The target is a bacterial HxlR-like helix-turn-helix family protein: MSAVDCPVRDVLDRIGDKWSTLILGTLAAGPHRFSAVQRTVPDISKRMLTQTFRDLERDGLVARTVFPTKPPSVEYRLTPLGQTILEPLDVLVRWADRSQADIEAARQAFDTAS

The starting design is a minibinder of 79 residues: SAQETKLLVEAALILVLKFRAMDVDDEEAVERAIREAFDEGIKALGLDLSEETKRRYFARFAPIARFLWRFYKLYLLRQ

Backbone model:
Amino acid sequence: MSAVDCPVRDVLDRIGDKWSTLILGTLAAGPHRFSAVQRTVPDISKRMLTQTFRDLERDGLVARTVFPTKPPSVEYRLTPLGQTILEPLDVLVRWADRSQADIEAARQAFDTAS
Amino acid sequence: SAQETKLLVEAALILVLKFRAMDVDDEEAVERAIREAFDEGIKALGLDLSEETKRRYFARFAPIARFLWRFYKLYLLRQ
């Protein structure tokens, strides 16, 4: 059997990175230019945003559209597949939100015991 | 519509910038920020919208804004 990437693991890794979830949430409002996304996602460098968009494009979650303006303009948007990931992400985020106090208490207990 | 999409994108940008300057666990403050970002988006784009159109666009914006709020909180947990 050849070395085959596991798409499920790759998508789960994507969701786990620092910026992808916020980028996907930002694109839920509609297409954004690169600089607009950079302004909404704190502490992301241009290099990291470029790589993150490439990864999201490779996974089929985000698409890039080049408009024939002068100079050419580029927008990023959710694909139909990318739209479908928002619901499971929202479920995860709602769990995290309602669990925040318990998570913080657990962290405090752990840190005190160390 | 193109007008609606431009407004929702602008309002979302304004909203995330507001999140950076506020306590996002304060739900009342967040609800105010959502309404403010929407209104500021209208002003920024120079739109003259009827009250009916504003209600319709806001009904579409509000769930997106709540997604954005929850995703922003998740991002903060992962710092």
């Amino acid at each position: 059997m050849s070395a085959v990437d596991c798409p499920v693991r790759d998508v789960l890794d994507r969701i786990g990175d620092k910026w992808s979830t916020l980028i996907l949430g930002t694109l839920a409002a509609g297409p954004h230019r690169f600089s607009a996304v950079q302004r909404t996602v704190p502490d992301i460098s241009k290099r990291m945003l470029t790589q993150t968009f490439r990864d999201l494009e490779r996974d089929g979650l985000v698409a890039r559209t080049v408009f024939p303006t002068k100079p050419p303009s580029v927008e990023y948007r959710l694909t139909p597949l990318g739209q479908t990931i928002l619901e499971p992400l929202d479920v995860l985020v709602r769990w995290a939100d309602r669990s925040q106090a318990d998570i913080e208490a657990a962290r405090q207990a752990f840190d005190t015991a160390s | 519509s193109a007008q609606e999409t431009k407004l929702l994108v602008e309002a979302a940008l304004i909203l995330v910038l507001k999140f950076r300057a506020m306590d996002v666990d304060d739900e009342e403050a967040v609800e105010r920020a959502i309404r403010e970002a929407f209104d500021e988006g209208i002003k920024a784009l120079g739109l003259d919208l009827s009250e009916e159109t504003k209600r319709r666009y806001f009904a579409r914006f509000a769930p997106i804004a709540r997604f954005l709020w929850r995703f922003y909180k998740l991002y903060l947990l992962r710092q």

The site is mostly helical. At its center, target residues Thr21, Leu22, Gly25, Leu89 and Val93 form a largely nonpolar surface. One border carries the target's charged Glu87, Asp90 and Arg94, while its loops contribute Lys18, His32, Pro42 and Asp43. The binder meets this site with its first and third helices.

All structures here are computed, and every effect on binding reflects a model's assessment of the interface rather than a measurement. Each candidate makes one or two replacements in the working design, the best version so far, and is compared with it.

## Candidate 1: L68R

Q: What happens when L68R puts a long, charged side chain in the binder's third helix?

A: Predicted affinity is about the same. Leu68 rests against target Gly25, whereas arginine reaches target Thr26 and hydrogen bonds to the backbone of target Thr40. One set of contacts seems to compensate for the other, and Leu68 stays.

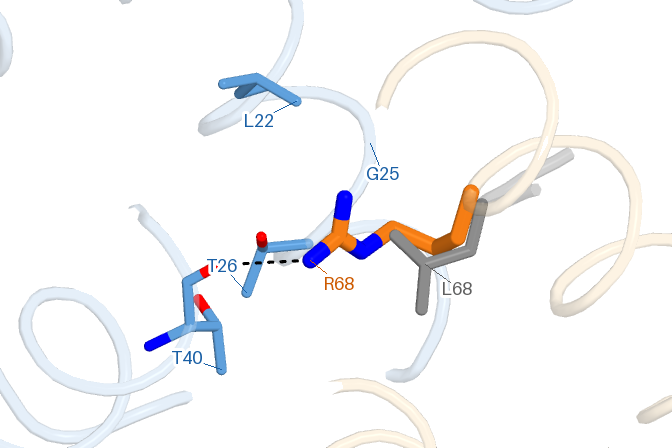
L68R is shown with the old side chain in gray, the new one in orange, and target Leu22, Gly25, Thr26 and Thr40 in blue. Here and below, any dashes link polar atoms that lie close in one sampled model; some don't hold up in repeat predictions, and the text doesn't count them.

## Candidate 2: I64F

Q: How does I64F, an aromatic replacement one turn earlier, compare?

A: It ranks level with the working design. Isoleucine and phenylalanine both cover target Ala28 and Ala29, so the larger ring finds no new partner. The replacement is not kept.

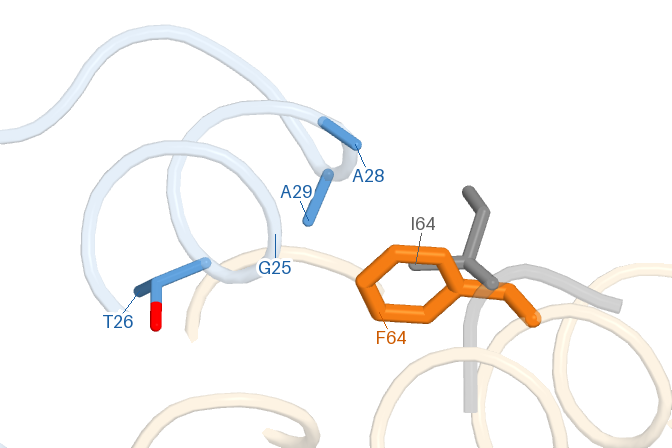
I64F is shown with target Gly25, Thr26, Ala28 and Ala29.

## Candidate 3: I64M

Q: What about a flexible side chain at the same position, with I64M?

A: The predicted effect is neutral. Methionine lies against the same two target alanines, which suggests that this patch accepts several hydrophobic shapes. The binder keeps Ile64.

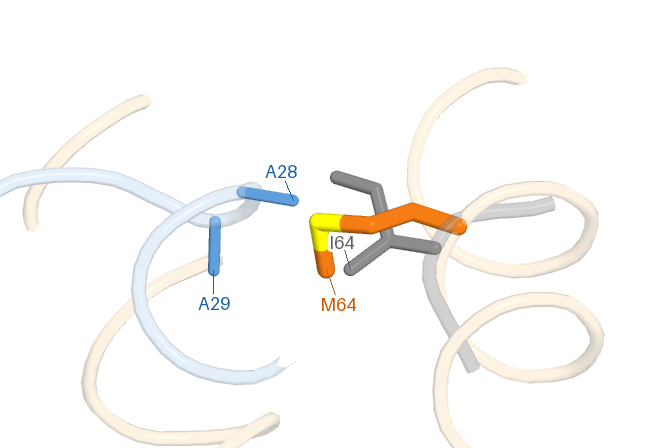
I64M appears beside target Ala28 and Ala29.

## Candidate 4: L17H and L74Y

Q: What comes of pairing L17H in the first helix with L74Y in the third?

A: The ranking hardly moves. Binder position 17 loses a faint contact with target Arg39, and position 74 leaves target Val93 to graze target Lys18. Neither leucine appears essential, but both remain for now.

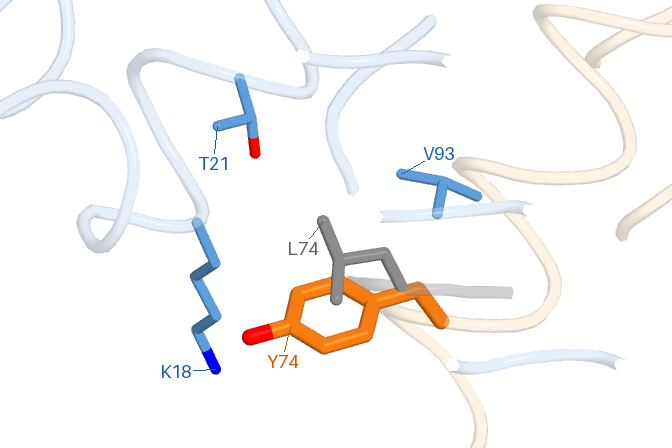
L74Y is drawn with target Lys18, Thr21 and Val93.

## Candidate 5: R78S

Q: How does the binder respond to R78S, near the end of its third helix?

A: Predicted affinity increases greatly. Arg78 hydrogen bonds to the backbone of target Ile15 and Gly16, while the small serine gives up those bonds and sits against target Lys18. Removing a positive charge near that lysine may be worth more than the lost bonds. Elsewhere, binder Phe67 gains contact with target Glu87. R78S enters the working design.

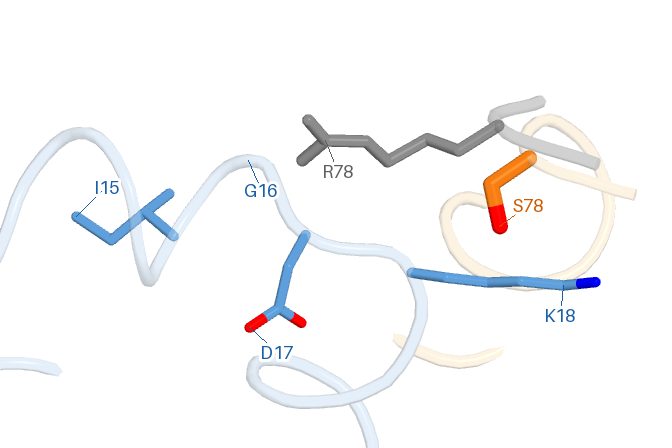
R78S is shown with target Ile15, Gly16, Asp17 and Lys18.

## Candidate 6: V9F and L13D

Q: What do V9F and L13D do together on the first helix?

A: They are predicted to diminish binding severely. Beforehand, Val9 fits against target Ala29, Gly30 and His32, and Leu13 touches target Arg39. Afterward, the binder cannot be placed reliably, so there are no new contacts to interpret. The ring may crowd the target loop, or the aspartate may be costly to bury. Both are discarded.

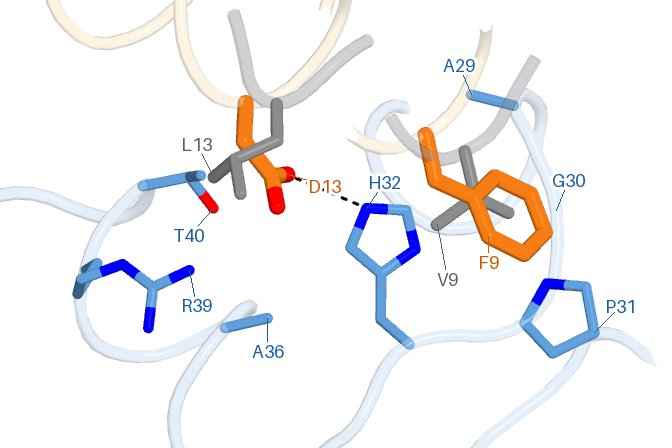
V9F and L13D are shown with target Ala29, Gly30, Pro31, His32, Ala36, Arg39 and Thr40.

## Candidate 7: Q79L

Q: What is the effect of Q79L at the binder's last residue?

A: This candidate ranks far lower. Gln79 only brushes target Lys18 and Asp43, while Leu79 hydrogen bonds to that lysine through its backbone. Binder Phe67 loses target Glu87, but binder Leu13 gains target His32 and Ala36. These shifts do not explain so large a drop, though leucine may suit the charged surroundings poorly. Gln79 stays.

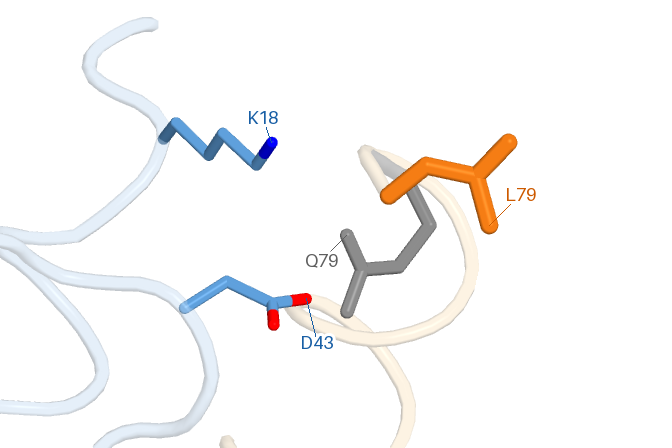
Q79L appears with target Lys18 and Asp43.

## Candidate 8: L13Q and L74F

Q: How do L13Q and L74F fare, making one leucine polar and another aromatic?

A: The predicted effect is positive. Binder position 13 moves from target Arg39 to His32, and position 74 from target Thr21 to Val93. Glutamine plausibly suits a polar histidine neighbor, as phenylalanine suits a nonpolar valine, but their contributions cannot be separated. Both are carried forward.

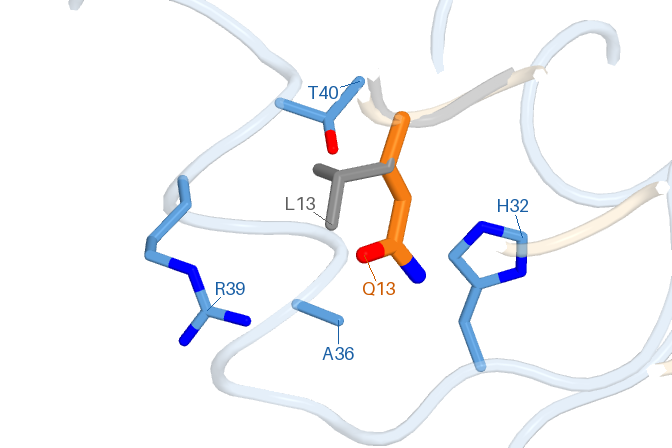
L13Q is drawn with target His32, Ala36, Arg39 and Thr40.

## Candidate 9: L8N

Q: What does L8N change, early in the first helix?

A: Predicted affinity holds steady. Leu8 skims target Ala29, and asparagine settles more closely against it, while binder Phe74 picks up target Ala96. This edge position seems to contribute little either way, and Leu8 remains.

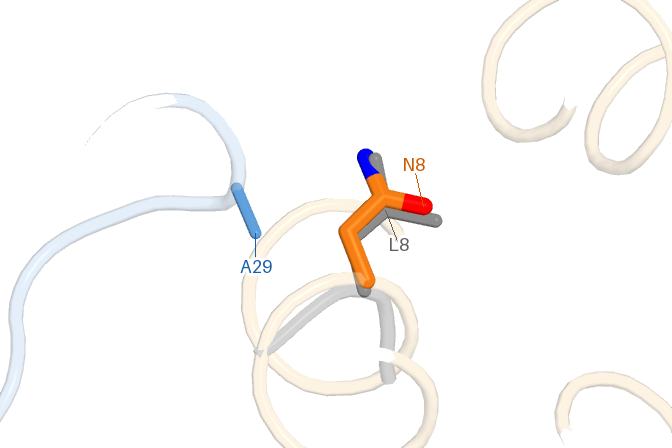
L8N is shown beside target Ala29.

## Candidate 10: F71I and Y75F

Q: What follows when F71I and Y75F alter two aromatic residues of the third helix?

A: Predicted affinity decreases. Phe71 spans target Thr21, Leu22, Gly25, Leu89, Asp90 and Val93, but isoleucine retains only Thr21 and Leu22 from that group. Removing the hydroxyl of binder Tyr75 also removes hydrogen bonds to target Asp43 and the backbone of target Pro42. Either loss could be responsible, and neither replacement is kept.

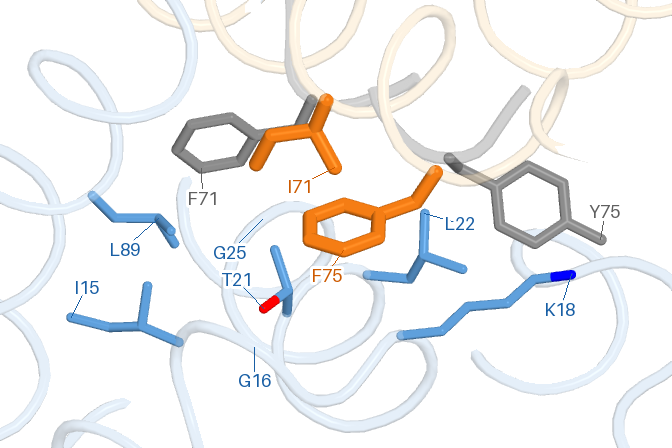
F71I and Y75F are shown with target residues including Lys18, Thr21, Leu22, Gly25 and Leu89.

## Candidate 11: T5H

Q: Where does T5H, near the binder's amino terminus, rank?

A: It ranks lower. Thr5 lightly touches target Ala29, Gly30 and Pro31, and histidine keeps only a glancing contact with the alanine. Contacts actually appear elsewhere, including a hydrogen bond from binder Gln13 to target Arg39, so the modelled interface offers no clear explanation. Thr5 stays.

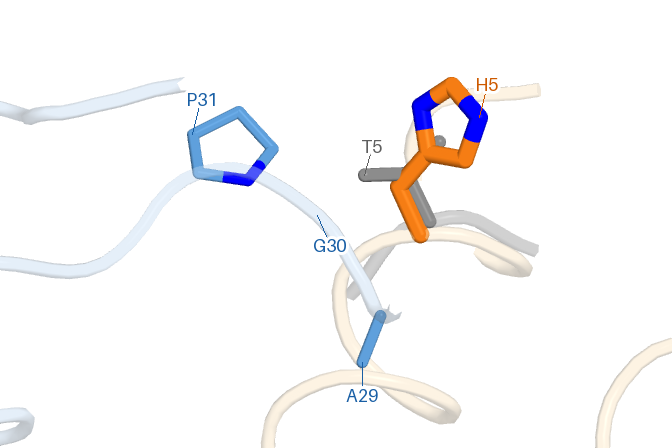
T5H appears with target Ala29, Gly30 and Pro31.

## Candidate 12: R20Q

Q: What happens when R20Q removes a charge from the first helix?

A: Predicted binding is essentially unchanged. Glutamine keeps the contact with target Pro42 but lacks arginine's hydrogen bond to the backbone of target Arg39. That bond seems dispensable, although the working design retains Arg20.

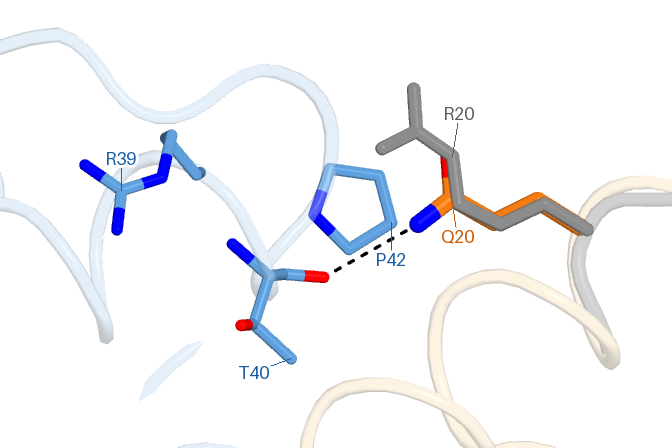
R20Q is drawn with target Arg39, Thr40 and Pro42.

## Candidate 13: V16L and S78M

Q: How do two larger side chains, from V16L and S78M, affect the design?

A: Together they are predicted to boost binding. Leu16 keeps valine's contact with target Thr40 and extends to target Thr26. Ser78 has no consistent partner by this stage, whereas methionine lies against target Gly16. Binder Gln13 and Leu17 also gain contact with target Thr40. The longer nonpolar side chains may fill gaps, though neither can take sole credit. Both join the working design.

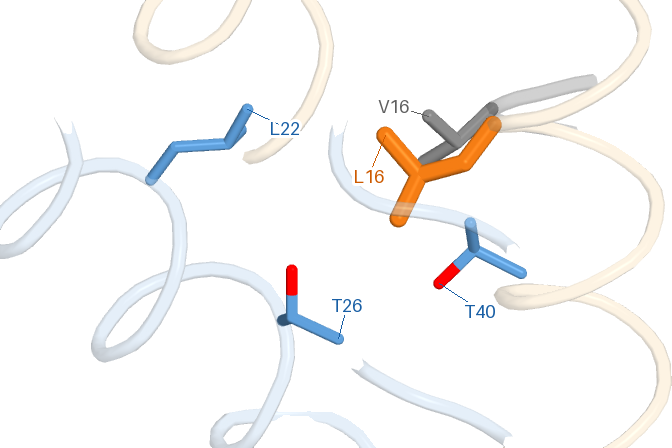
V16L is shown with target Leu22, Thr26 and Thr40.

## Candidate 14: R70D and M78E

Q: What results from adding two acids to the third helix with R70D and M78E?

A: Predicted affinity is much lower. Arg70 forms a salt bridge with target Asp90, despite lying near the target's positive Arg94. Aspartate turns that bridge into a meeting of negative charges, while Glu78 loses methionine's hold on target Gly16. Repulsion and lost packing probably outweigh a new salt bridge between binder Lys73 and target Asp97. The pair is dropped.

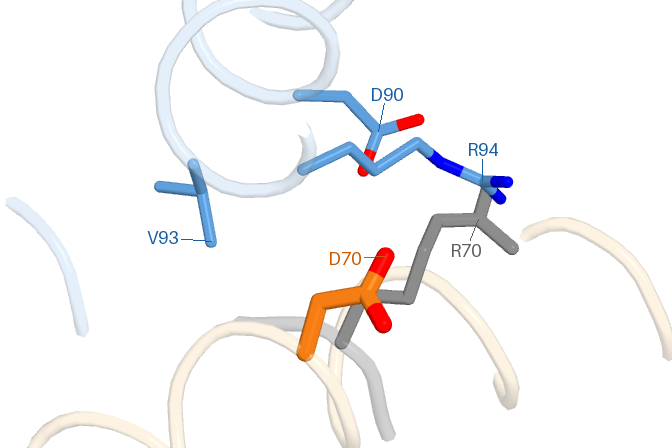
R70D appears with target Asp90, Val93 and Arg94.

## Candidate 15: A12E and F71Y

Q: How does the design fare with A12E in the first helix and F71Y in the third?

A: The predicted effect is strongly negative. Ala12 scarcely reaches target Ala29, while glutamate contacts target Thr26 and Ala29 and hydrogen bonds to target His32. Tyr71 keeps phenylalanine's partners and adds a hydrogen bond to the backbone of target Leu86. These gains do not explain the result. Polar groups must shed water to enter an interface, and one or both may fail to repay that cost. Neither is adopted.

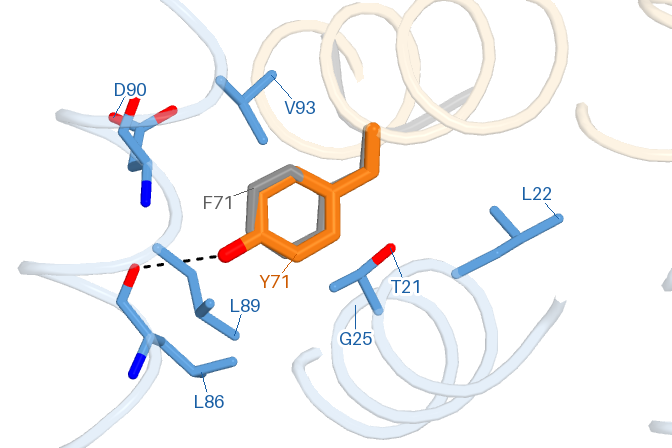
F71Y is drawn with target Thr21, Leu22, Gly25, Leu86, Leu89, Asp90 and Val93.

## Candidate 16: F67R

Q: What does F67R do by exchanging a ring for a positive charge in the third helix?

A: Predicted affinity is higher. Arginine preserves phenylalanine's contacts with target Leu86 and Asp90 and adds salt bridges to target Glu87 and Asp90. Its hydrocarbon stem likely stands in for the ring while its tip complements the acidic border. F67R is carried forward.

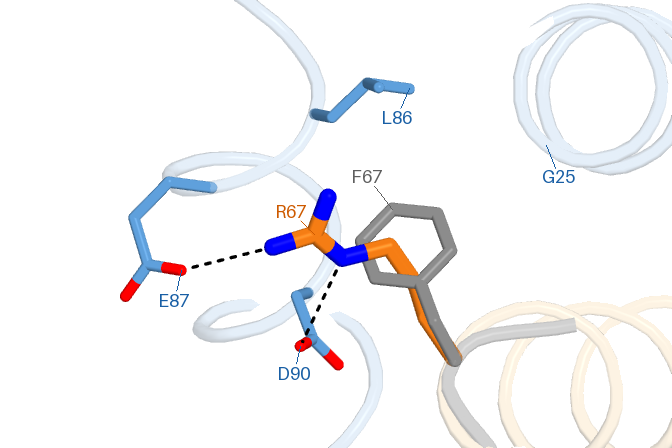
F67R is shown with target Gly25, Leu86, Glu87 and Asp90.

## Candidate 17: R20K and Y75F

Q: How does Y75F behave when its partner is R20K?

A: This candidate ranks about the same. Lys20 preserves the hydrogen bond to the backbone of target Arg39 and adds contacts with target Thr40 and Pro42. Phe75 loses tyrosine's hydrogen bonds but still nestles among target Lys18, Trp19, Leu22 and Pro42. This suggests that the ring matters more than the hydroxyl, and that F71I drove the decline in candidate 10, although Y75F is never tested alone. Arg20 and Tyr75 stay.

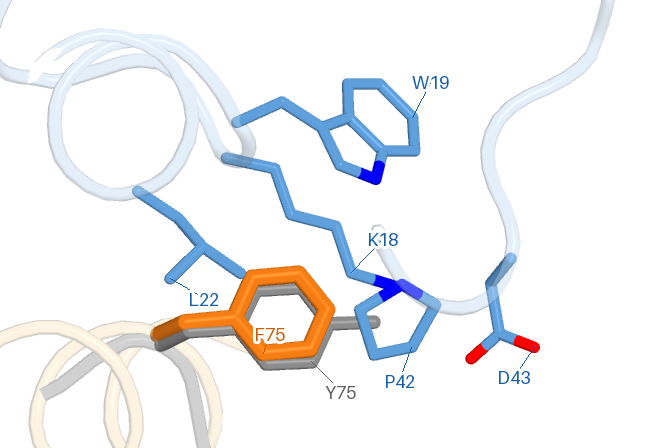
Y75F appears with target Lys18, Trp19, Leu22, Pro42 and Asp43.

## Candidate 18: Y72V and F74D

Q: What is the outcome of Y72V and F74D, both in the third helix?

A: They are predicted to diminish binding. Tyr72 leans on target Leu22 and Pro42, but valine only just reaches the leucine. Phe74 covers target Thr21, Val93 and Ala96, of which aspartate keeps only Val93. Binder Tyr75, Leu77 and Met78 lose contacts too. Thinner packing and a charge against nonpolar surface are plausible causes, and neither replacement is kept.

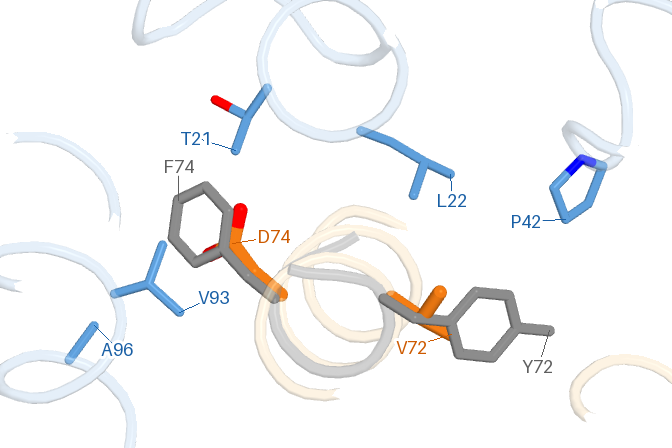
Y72V and F74D are shown with target Thr21, Leu22, Pro42, Val93 and Ala96.

## The overall best design

Candidate 16 ranks highest, with a predicted affinity far higher than that of the start and a confidently modelled interface. It differs from the start by L13Q, V16L, F67R, L74F and R78M, the last by way of serine.

Its sequence is: SAQETKLLVEAAQILLLKFRAMDVDDEEAVERAIREAFDEGIKALGLDLSEETKRRYFARFAPIARRLWRFYKFYLLMQ

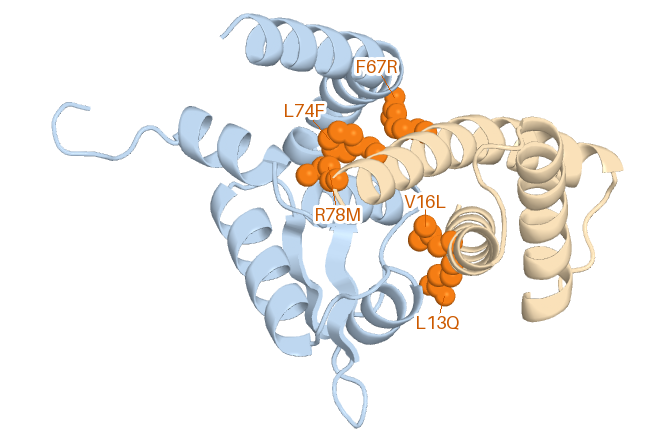
The final complex shows the target in pale blue and the binder in pale orange, with side chains that differ from the start as orange spheres.

## What this target wants from a binder

The predictions favor an aromatic face on the binder's third helix. Phe71 sits at its center, bridging the target helices that carry Leu22 and Val93, with support from binder Tyr72, Phe74 and a ring at position 75. Beside that face, they favor arginines at binder positions 67 and 70, opposite the acidic patch of target Glu87 and Asp90. At the binder's tail, the higher-ranked designs have an uncharged serine or methionine at position 78 and keep Gln79.

On the first helix, the favored combination is Val9, Gln13 and Leu16, which together cover the surface around target His32 and Thr40, with Thr5 left in place. Binder positions 8, 20, 64 and 68 tolerate the alternatives tried.

The predictions argue against histidine at binder position 5 and leucine at 79. On the evidence of paired replacements only, they also disfavor acids at 12, 13, 70, 74 and 78, a bulky ring at 9, smaller side chains at 71 and 72, and a hydroxyl on the ring at 71. Overall, predicted affinity follows nonpolar coverage and matched charges more closely than it follows added hydrogen bonds.